# Designing a minibinder against a pentatricopeptide repeat protein

The target is a pentatricopeptide repeat-containing protein from malvids.

Target sequence: MMNAGALPDSVTFNLLLRDLCNANHSIDANRLRLLASSKGYEPDETTYHVLVSGFTKEGRRKEGEVVVNEMLDKDMLPDIFTYNRLMDGLCRVGKFSKKQVRLL

Starting binder: MSKKEEKEELKEEIEFLESLLPRFPKIMARNEKDFNKKGNKENFRIARAMGSDINDLKQEAEALLAELEEEEEQ

Predicted structure:
Amino acid sequence: MMNAGALPDSVTFNLLLRDLCNANHSIDANRLRLLASSKGYEPDETTYHVLVSGFTKEGRRKEGEVVVNEMLDKDMLPDIFTYNRLMDGLCRVGKFSKKQVRLL
Amino acid sequence: MSKKEEKEELKEEIEFLESLLPRFPKIMARNEKDFNKKGNKENFRIARAMGSDINDLKQEAEALLAELEEEEEQ
Repeated sequence: MMNAGALPDSVTFNLLLRDLCNANHSIDANRLRLLASSKGYEPDETTYHVLVSGFTKEGRRKEGEVVVNEMLDKDMLPDIFTYNRLMDGLCRVGKFSKKQVRLL
Repeated sequence: MSKKEEKEELKEEIEFLESLLPRFPKIMARNEKDFNKKGNKENFRIARAMGSDINDLKQEAEALLAELEEEEEQ
């Protein structure tokens, strides 16, 4: 229940971030995540996946780099599909080598 | 996109890949050190594969950058 001034549960919070990312507002979604973290709200793997996917879709390489580094610092690894999308969207070498974007 | 812009993008990508590379040995060490659990072994293997792939991508980016720099010197 969000009307009591408490932070939403993780599912509701991640849906809010996803809505922002779907509207191409991934910078705002990340700001909201950082604000919530400052109040003790811990991001989970879904939180990072939503932000990375949003930055990848928007071509925001530097912002995506920060989020990926934070995810890896917490020993959180993306699955193979998320990894391939990250490399294709954030690393332009895949575009130059195009024929094998799906590594393995 | 101009050759100058392509070179700048390659340099930025190399920097990004370089920033990621030291993470994977740390993830591998933590998963190997903490437990011999099946989940930790899977994390170890994935981190090793990602680190290897990212190193290969960096080498490709460096090779492309060197080619573009050689073309300008001709």

All structures and changes in binding described here are computed predictions, unconfirmed by experiment.

## Step 1

Problem: What happens when Phe16Asn puts a small amide on the binder's first helix?

Solution: The variant is predicted to bind worse, so the starting design stays. Phe16 rests against the target's Glu65, whereas the asparagine variant cannot be placed reliably. A short polar group probably cannot replace the ring's broad packing surface.

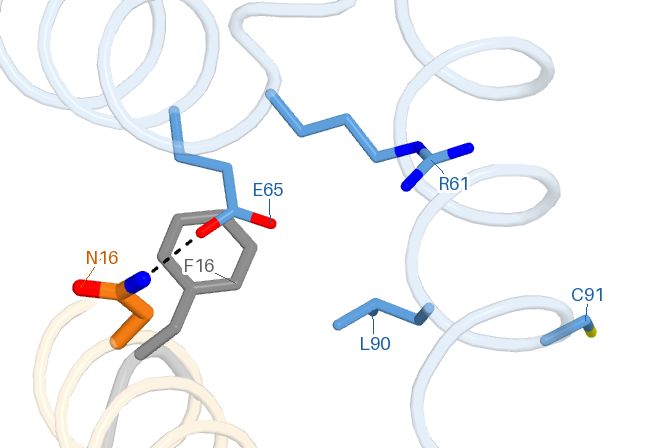
Phe16Asn near target Arg61, Glu65 and Leu90, with the old side chain gray, the new one orange and target residues blue. Dashes in these pictures mark polar contacts in a single prediction; the description keeps to bonds found in a majority of the models.

## Step 2

Problem: Does shortening an acid on the first helix, Glu12Asp, matter?

Solution: The design ranks about the same, and the mutation is not kept. Glu12 has no stable contact with the target here, which may explain the tolerance, although the variant's binding geometry is uncertain.

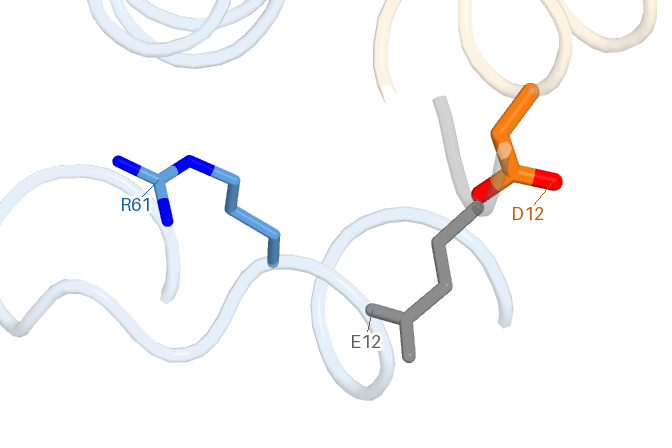
Glu12Asp beside target Arg61.

## Step 3

Problem: What if Glu13Ala trims the neighbouring acid to a methyl group?

Solution: Predicted binding is essentially unchanged, and the starting design remains. Glu13 touches target Cys91, Arg92 and Val93, hydrogen bonding to the backbone of the latter two. Those bonds appear dispensable, but without a reliable model of the alanine complex, the reason is unclear.

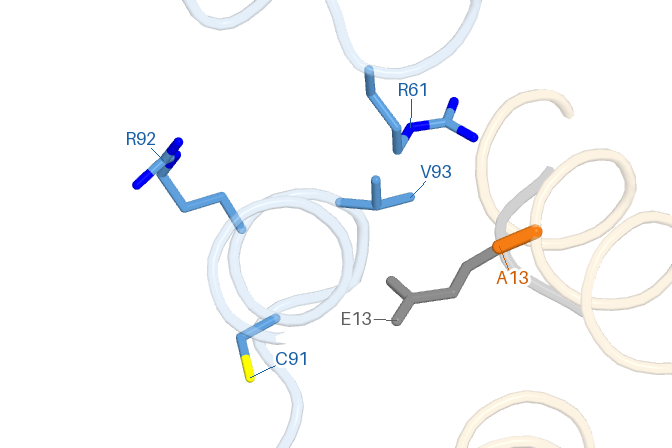
Glu13Ala with target Cys91, Arg92 and Val93.

## Step 4

Problem: How does a similar truncation, Ile27Ala, fare farther along the first helix?

Solution: By the model, this variant is less likely to bind, and it is dropped. Ile27 sits against target Leu72, Asp75 and Leu77. The variant has no dependable pose, but alanine is probably too short to cover the two leucines and shield them from water.

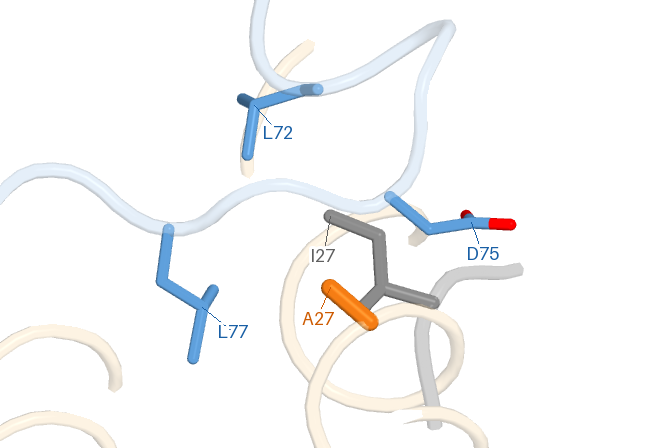
Ile27Ala with target Leu72, Asp75 and Leu77.

## Step 5

Problem: What comes of Phe16Tyr + Ala61Lys, which adds a hydroxyl to the first helix and a positive charge to the second?

Solution: The pair ranks about level with the starting design and is not adopted. Tyr16 keeps the contact with target Glu65, hydrogen bonds to its backbone and reaches Leu86 and Leu90. Ala61 only grazes target Val93, while Lys61 lies against Leu90 and bonds to its backbone. The cost of taking polar groups out of water may offset these added contacts.

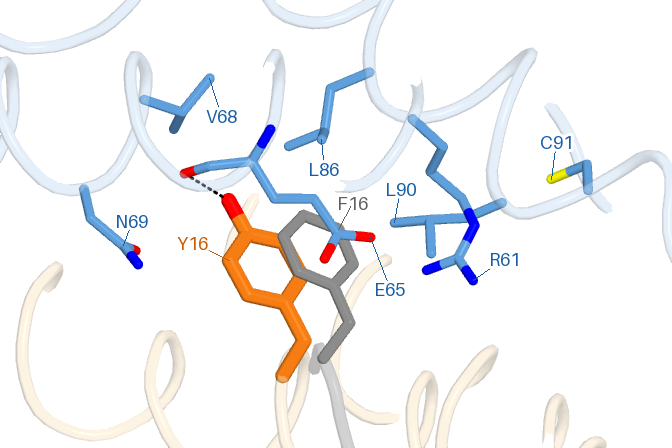
Phe16Tyr among target Glu65, Leu86 and Leu90.

## Step 6

Problem: Arg23Lys exchanges one positive residue for another on the first helix. What do you expect?

Solution: The variant is predicted to bind far more tightly and becomes the best design so far. Like arginine, Lys23 hydrogen bonds to target Asn69, leans on Leu72 and forms a salt bridge with Asp73, but it also packs against Asp73. Elsewhere, binder Leu20 meets target Asn69, and binder Glu60 pairs with target Lys99. The slimmer lysine may let the helix settle more snugly while preserving the charge pair.

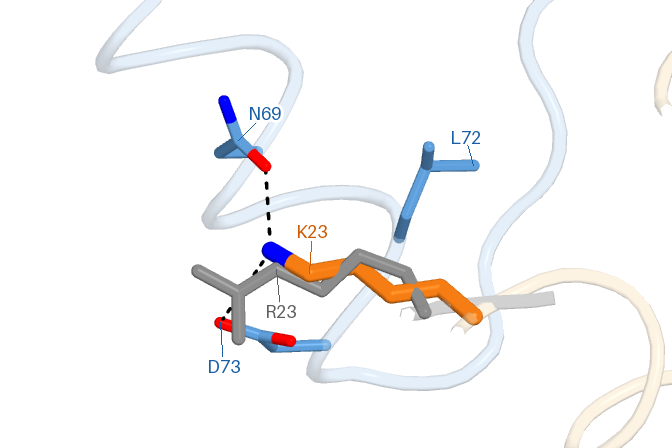
Arg23Lys with target Asn69, Leu72 and Asp73.

## Step 7

Problem: With Lys23 in place, what does Met50Gln + Ile54Leu do on the second helix?

Solution: The design ranks far lower, and both mutations are discarded. Met50 nestles among target Pro78, Tyr83 and Leu103, and Ile54 also touches Tyr83. No trustworthy complex emerges for the variant. A polar amide may suit this nonpolar patch poorly, or leucine's different branching may spoil the fit; this step cannot separate the two.

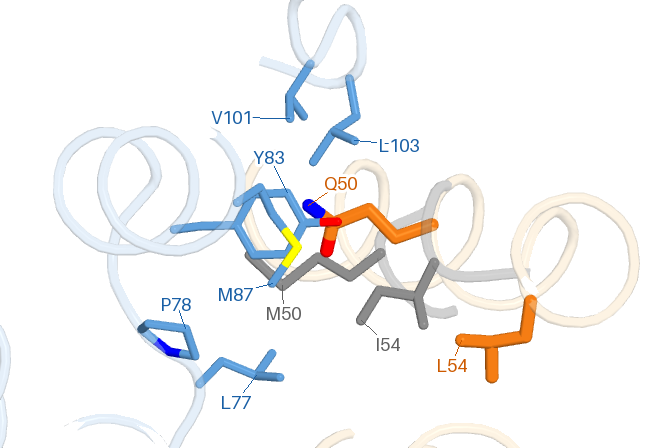
Met50Gln + Ile54Leu, laid onto the earlier design's pose, near target Pro78, Tyr83 and Leu103.

## Step 8

Problem: Suppose Asp53Gly removes a side chain from the second helix. What follows?

Solution: Binding is predicted to be weaker, so Asp53 stays. The aspartate packs against target Tyr83 and hydrogen bonds to it, while glycine scarcely reaches it. Binder Glu60 gains a hydrogen bond to target Ser97, but binder Glu12 loses a salt bridge with target Arg61. The lost bonds and glycine's tendency to loosen helices could both contribute.

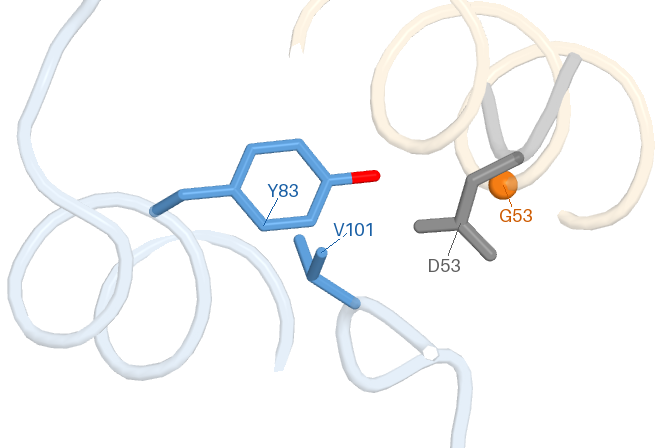
Asp53Gly beside target Tyr83 and Val101.

## Step 9

Problem: How does the first helix respond to two hydrophobic exchanges, Phe16Leu + Ile27Leu?

Solution: The model makes this variant far less likely to bind, and it is set aside. In the best design so far, Phe16 spans target Glu65, Val68, Leu86 and Leu90, while Ile27 covers target Leu72, Asp75 and Leu77. The variant's placement is unresolved. Shape seems to matter beyond hydrophobicity, though neither mutation can be blamed alone.

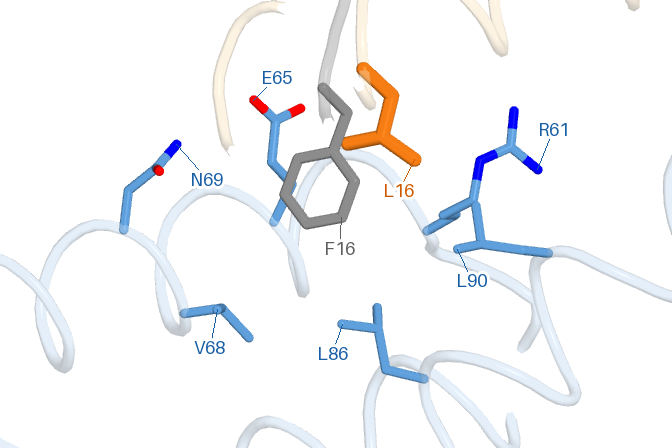
Phe16Leu among target Glu65, Val68, Leu86 and Leu90.

## Step 10

Problem: What about Asn43Thr + Leu57Val, two beta-branched residues on the second helix?

Solution: The ranking hardly moves, and neither is carried forward. Thr43 touches target Leu77 just as asparagine does, and Val57 retains leucine's contacts with target Met87 and Phe96. Keeping the same partners plausibly accounts for the tie.

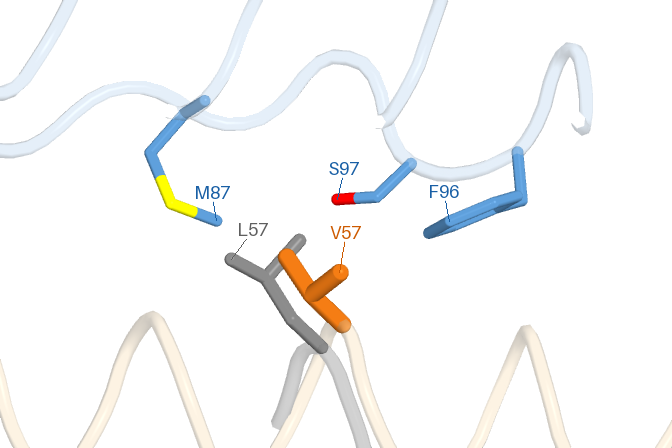
Leu57Val with target Met87, Phe96 and Ser97.

## Step 11

Problem: And if Leu57Trp places a large aromatic ring at one of those positions?

Solution: It is predicted to bind much worse, so leucine remains. Leu57 fits against target Met87 and Phe96, but the tryptophan variant finds no convincing pose. Since valine is tolerated, the likely difficulty is excess bulk.

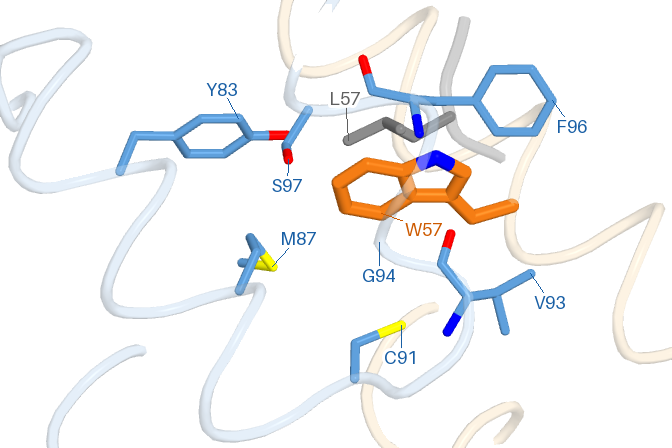
Leu57Trp among target Tyr83, Met87, Cys91 and Phe96.

## Step 12

Problem: Back on the first helix, what is the effect of trading charge for a branched hydrocarbon with Glu13Ile?

Solution: This variant is predicted to bind better, and Ile13 joins Lys23 in the best design so far. At this stage Glu13 touches only target Leu90, whereas isoleucine also reaches Val93 and Phe96. Binder Glu6 gains a salt bridge with target Lys95 and binder Glu9 meets target Val93, although binder Glu60 loses its bridge to target Lys99. Given alanine's neutral result, the benefit probably comes from filling a hydrophobic patch more than from removing the charge.

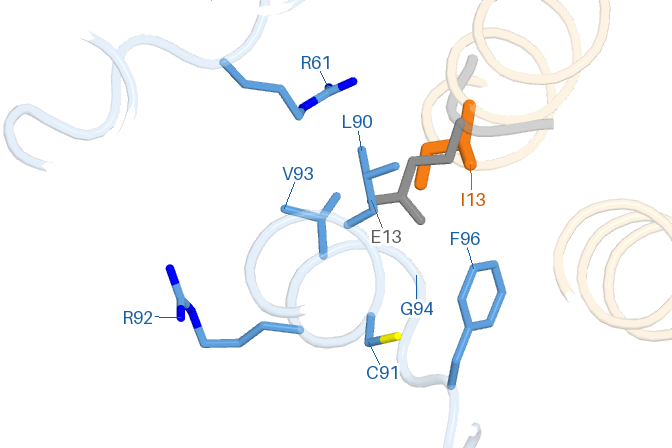
Glu13Ile with target Leu90, Val93 and Phe96.

## Step 13

Problem: Glu9Gln + Leu64Arg neutralizes an acid on the first helix and adds a positive charge to the second. How does it compare?

Solution: It ranks higher, and both mutations enter the best design so far. Gln9 replaces a salt bridge to target Arg61 with a hydrogen bond and still touches Val93. Arg64 lies against target Phe96, as leucine does. Binder Glu6, Glu12 and Leu17 gain packing with target Lys95, Lys62 and Met87, respectively, while binder Leu57 leaves target Phe96. The gain may come from this wider adjustment, and cannot be assigned to either mutation.

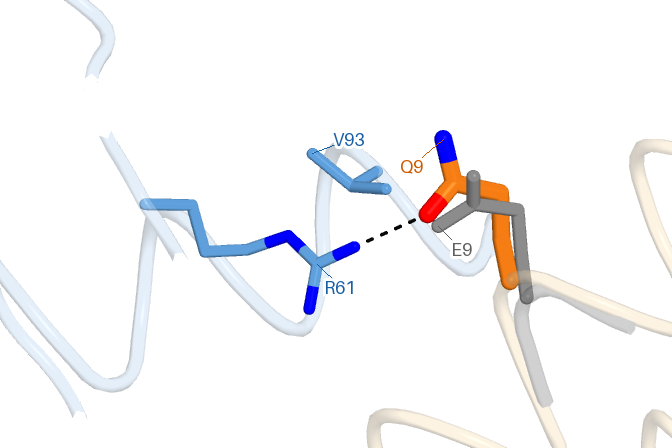
Glu9Gln beside target Arg61 and Val93.

## Step 14

Problem: What does an imidazole ring do on the second helix, in Met50His?

Solution: The design is predicted to bind far more weakly, and methionine stays. Met50 contacts target Pro78, Tyr83 and Leu104. Histidine keeps only Tyr83 of these, adding Met87 and a hydrogen bond to Asp88. The binder shifts, its Glu6 parting from target Lys95 and its Gln9 losing the bond to target Arg61. A rigid polar ring apparently cannot fill the space as flexible methionine does.

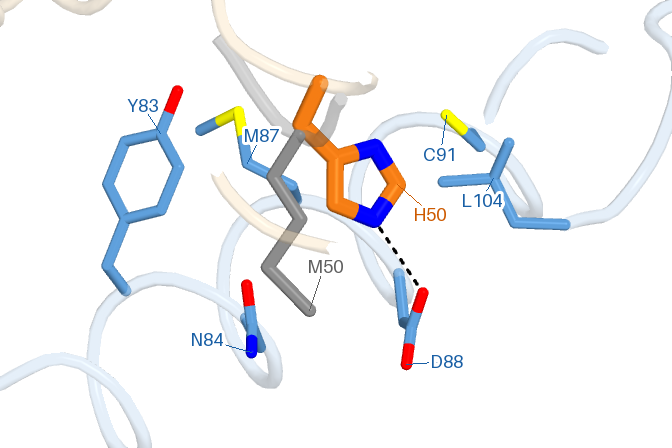
Met50His near target Tyr83, Met87 and Asp88, with the old binder laid onto the new pose.

## Step 15

Problem: Leu57Asp roughly preserves side-chain shape on the second helix while adding a negative charge. What is the result?

Solution: The variant ranks far lower and is not kept. Leu57 now rests on target Met87 and Lys98; aspartate instead hydrogen bonds to Tyr83 and touches Phe96. The bonds from binder Glu6 and Gln9 to the target disappear again. Placing a carboxylate in largely nonpolar surroundings probably costs more than the new hydrogen bond returns.

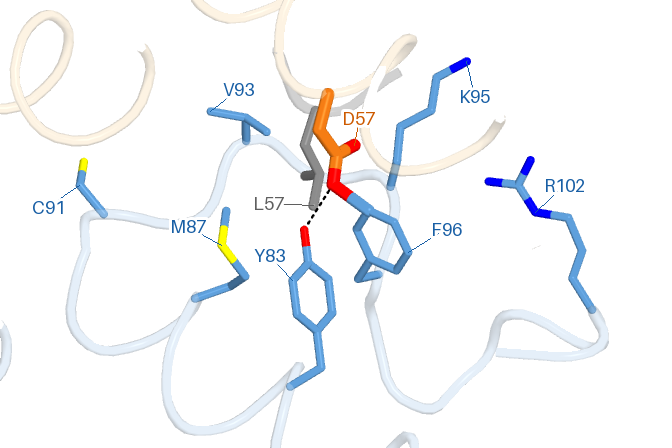
Leu57Asp among target Tyr83, Met87 and Phe96.

## Step 16

Problem: Where does Leu20Lys, in the middle of the first helix, leave the design?

Solution: It is less likely to bind, by the model, so Leu20 is retained. Leucine touches target Asn69 and Leu72, while lysine keeps only Asn69. Contacts elsewhere on the helix are both gained and lost, but giving up the leucine-to-leucine packing is a plausible cause.

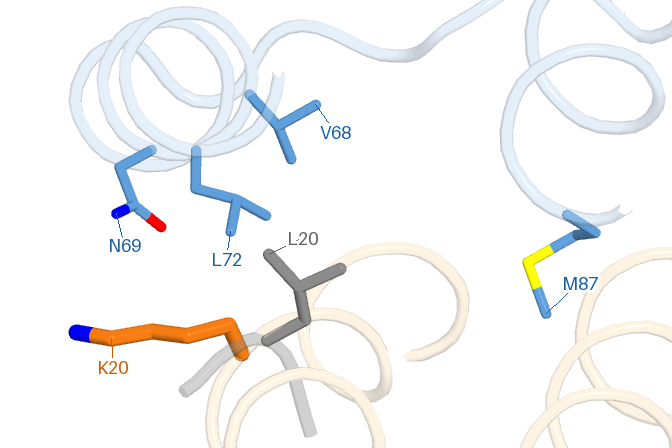
Leu20Lys with target Val68, Asn69 and Leu72.

## Step 17

Problem: What happens with Met50His + Glu62Gln, which combines the histidine with one fewer acid on the second helix?

Solution: Predicted binding is far worse, and the pair is rejected. Neither glutamate nor glutamine at binder position 62 engages the target steadily. His50 again gives up target Pro78 and Leu104, lying against Tyr83, Asn84 and Met87 and hydrogen bonding to Asp88 as the binder moves. The resemblance to step 14 points to histidine as the main cause.

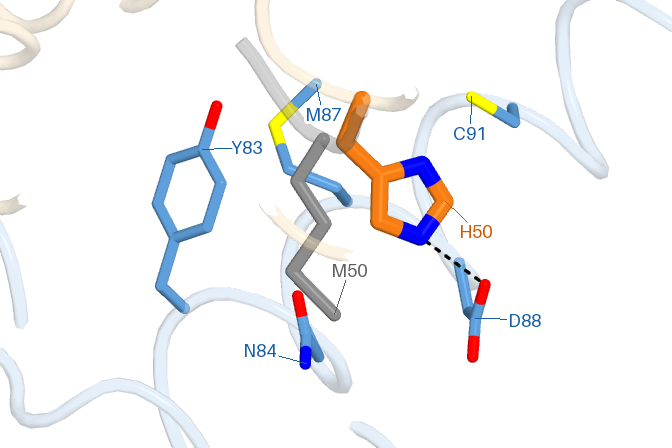
Met50His near target Tyr83, Asn84, Met87 and Asp88, with the old binder laid onto the new pose.

## The final design

The best design overall carries Glu9Gln + Glu13Ile + Arg23Lys + Leu64Arg. It is predicted to bind far better than the starting binder, and its interface is modelled with confidence.

Final binder: MSKKEEKEQLKEIIEFLESLLPKFPKIMARNEKDFNKKGNKENFRIARAMGSDINDLKQEAEARLAELEEEEEQ

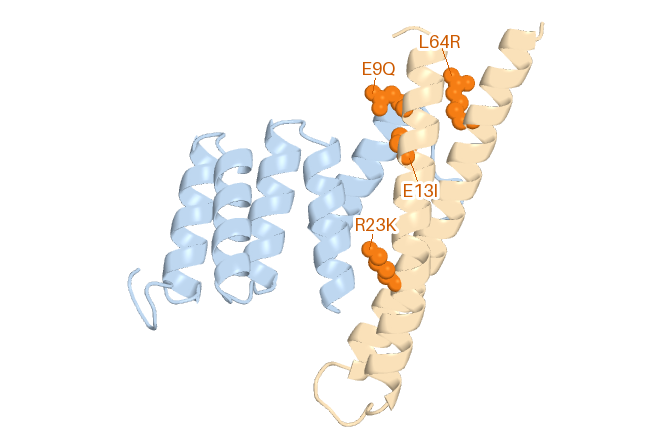
The whole final complex, with the target pale blue, the binder pale orange and the side chains that differ from the start as orange spheres.

## What this target wants from a binder

On the binder's first helix, the predictions favor a hydrophobic stripe: isoleucine at 13 against target Leu90, Val93 and Phe96, an aromatic ring at 16 against Glu65, Leu86 and Leu90, leucine at 20 against Leu72, and isoleucine at 27 against Leu72 and Leu77. Beside it, lysine at 23 is strongly preferred to arginine for engaging target Asn69 and Asp73.

On the second helix, they favor flexible, nonpolar methionine at 50 against target Pro78 and Tyr83, aspartate at 53 to hydrogen bond with Tyr83, and a modest aliphatic residue at 57 against Met87. Binder Gln9 and Arg64 are favored as a pair.

The predictions argue against shrinking binder positions 16, 27 and 53, putting lysine at 20 or histidine at 50, and forcing a bulky ring or an acid into 57. In these models, a new hydrogen bond does not make up for lost hydrophobic packing.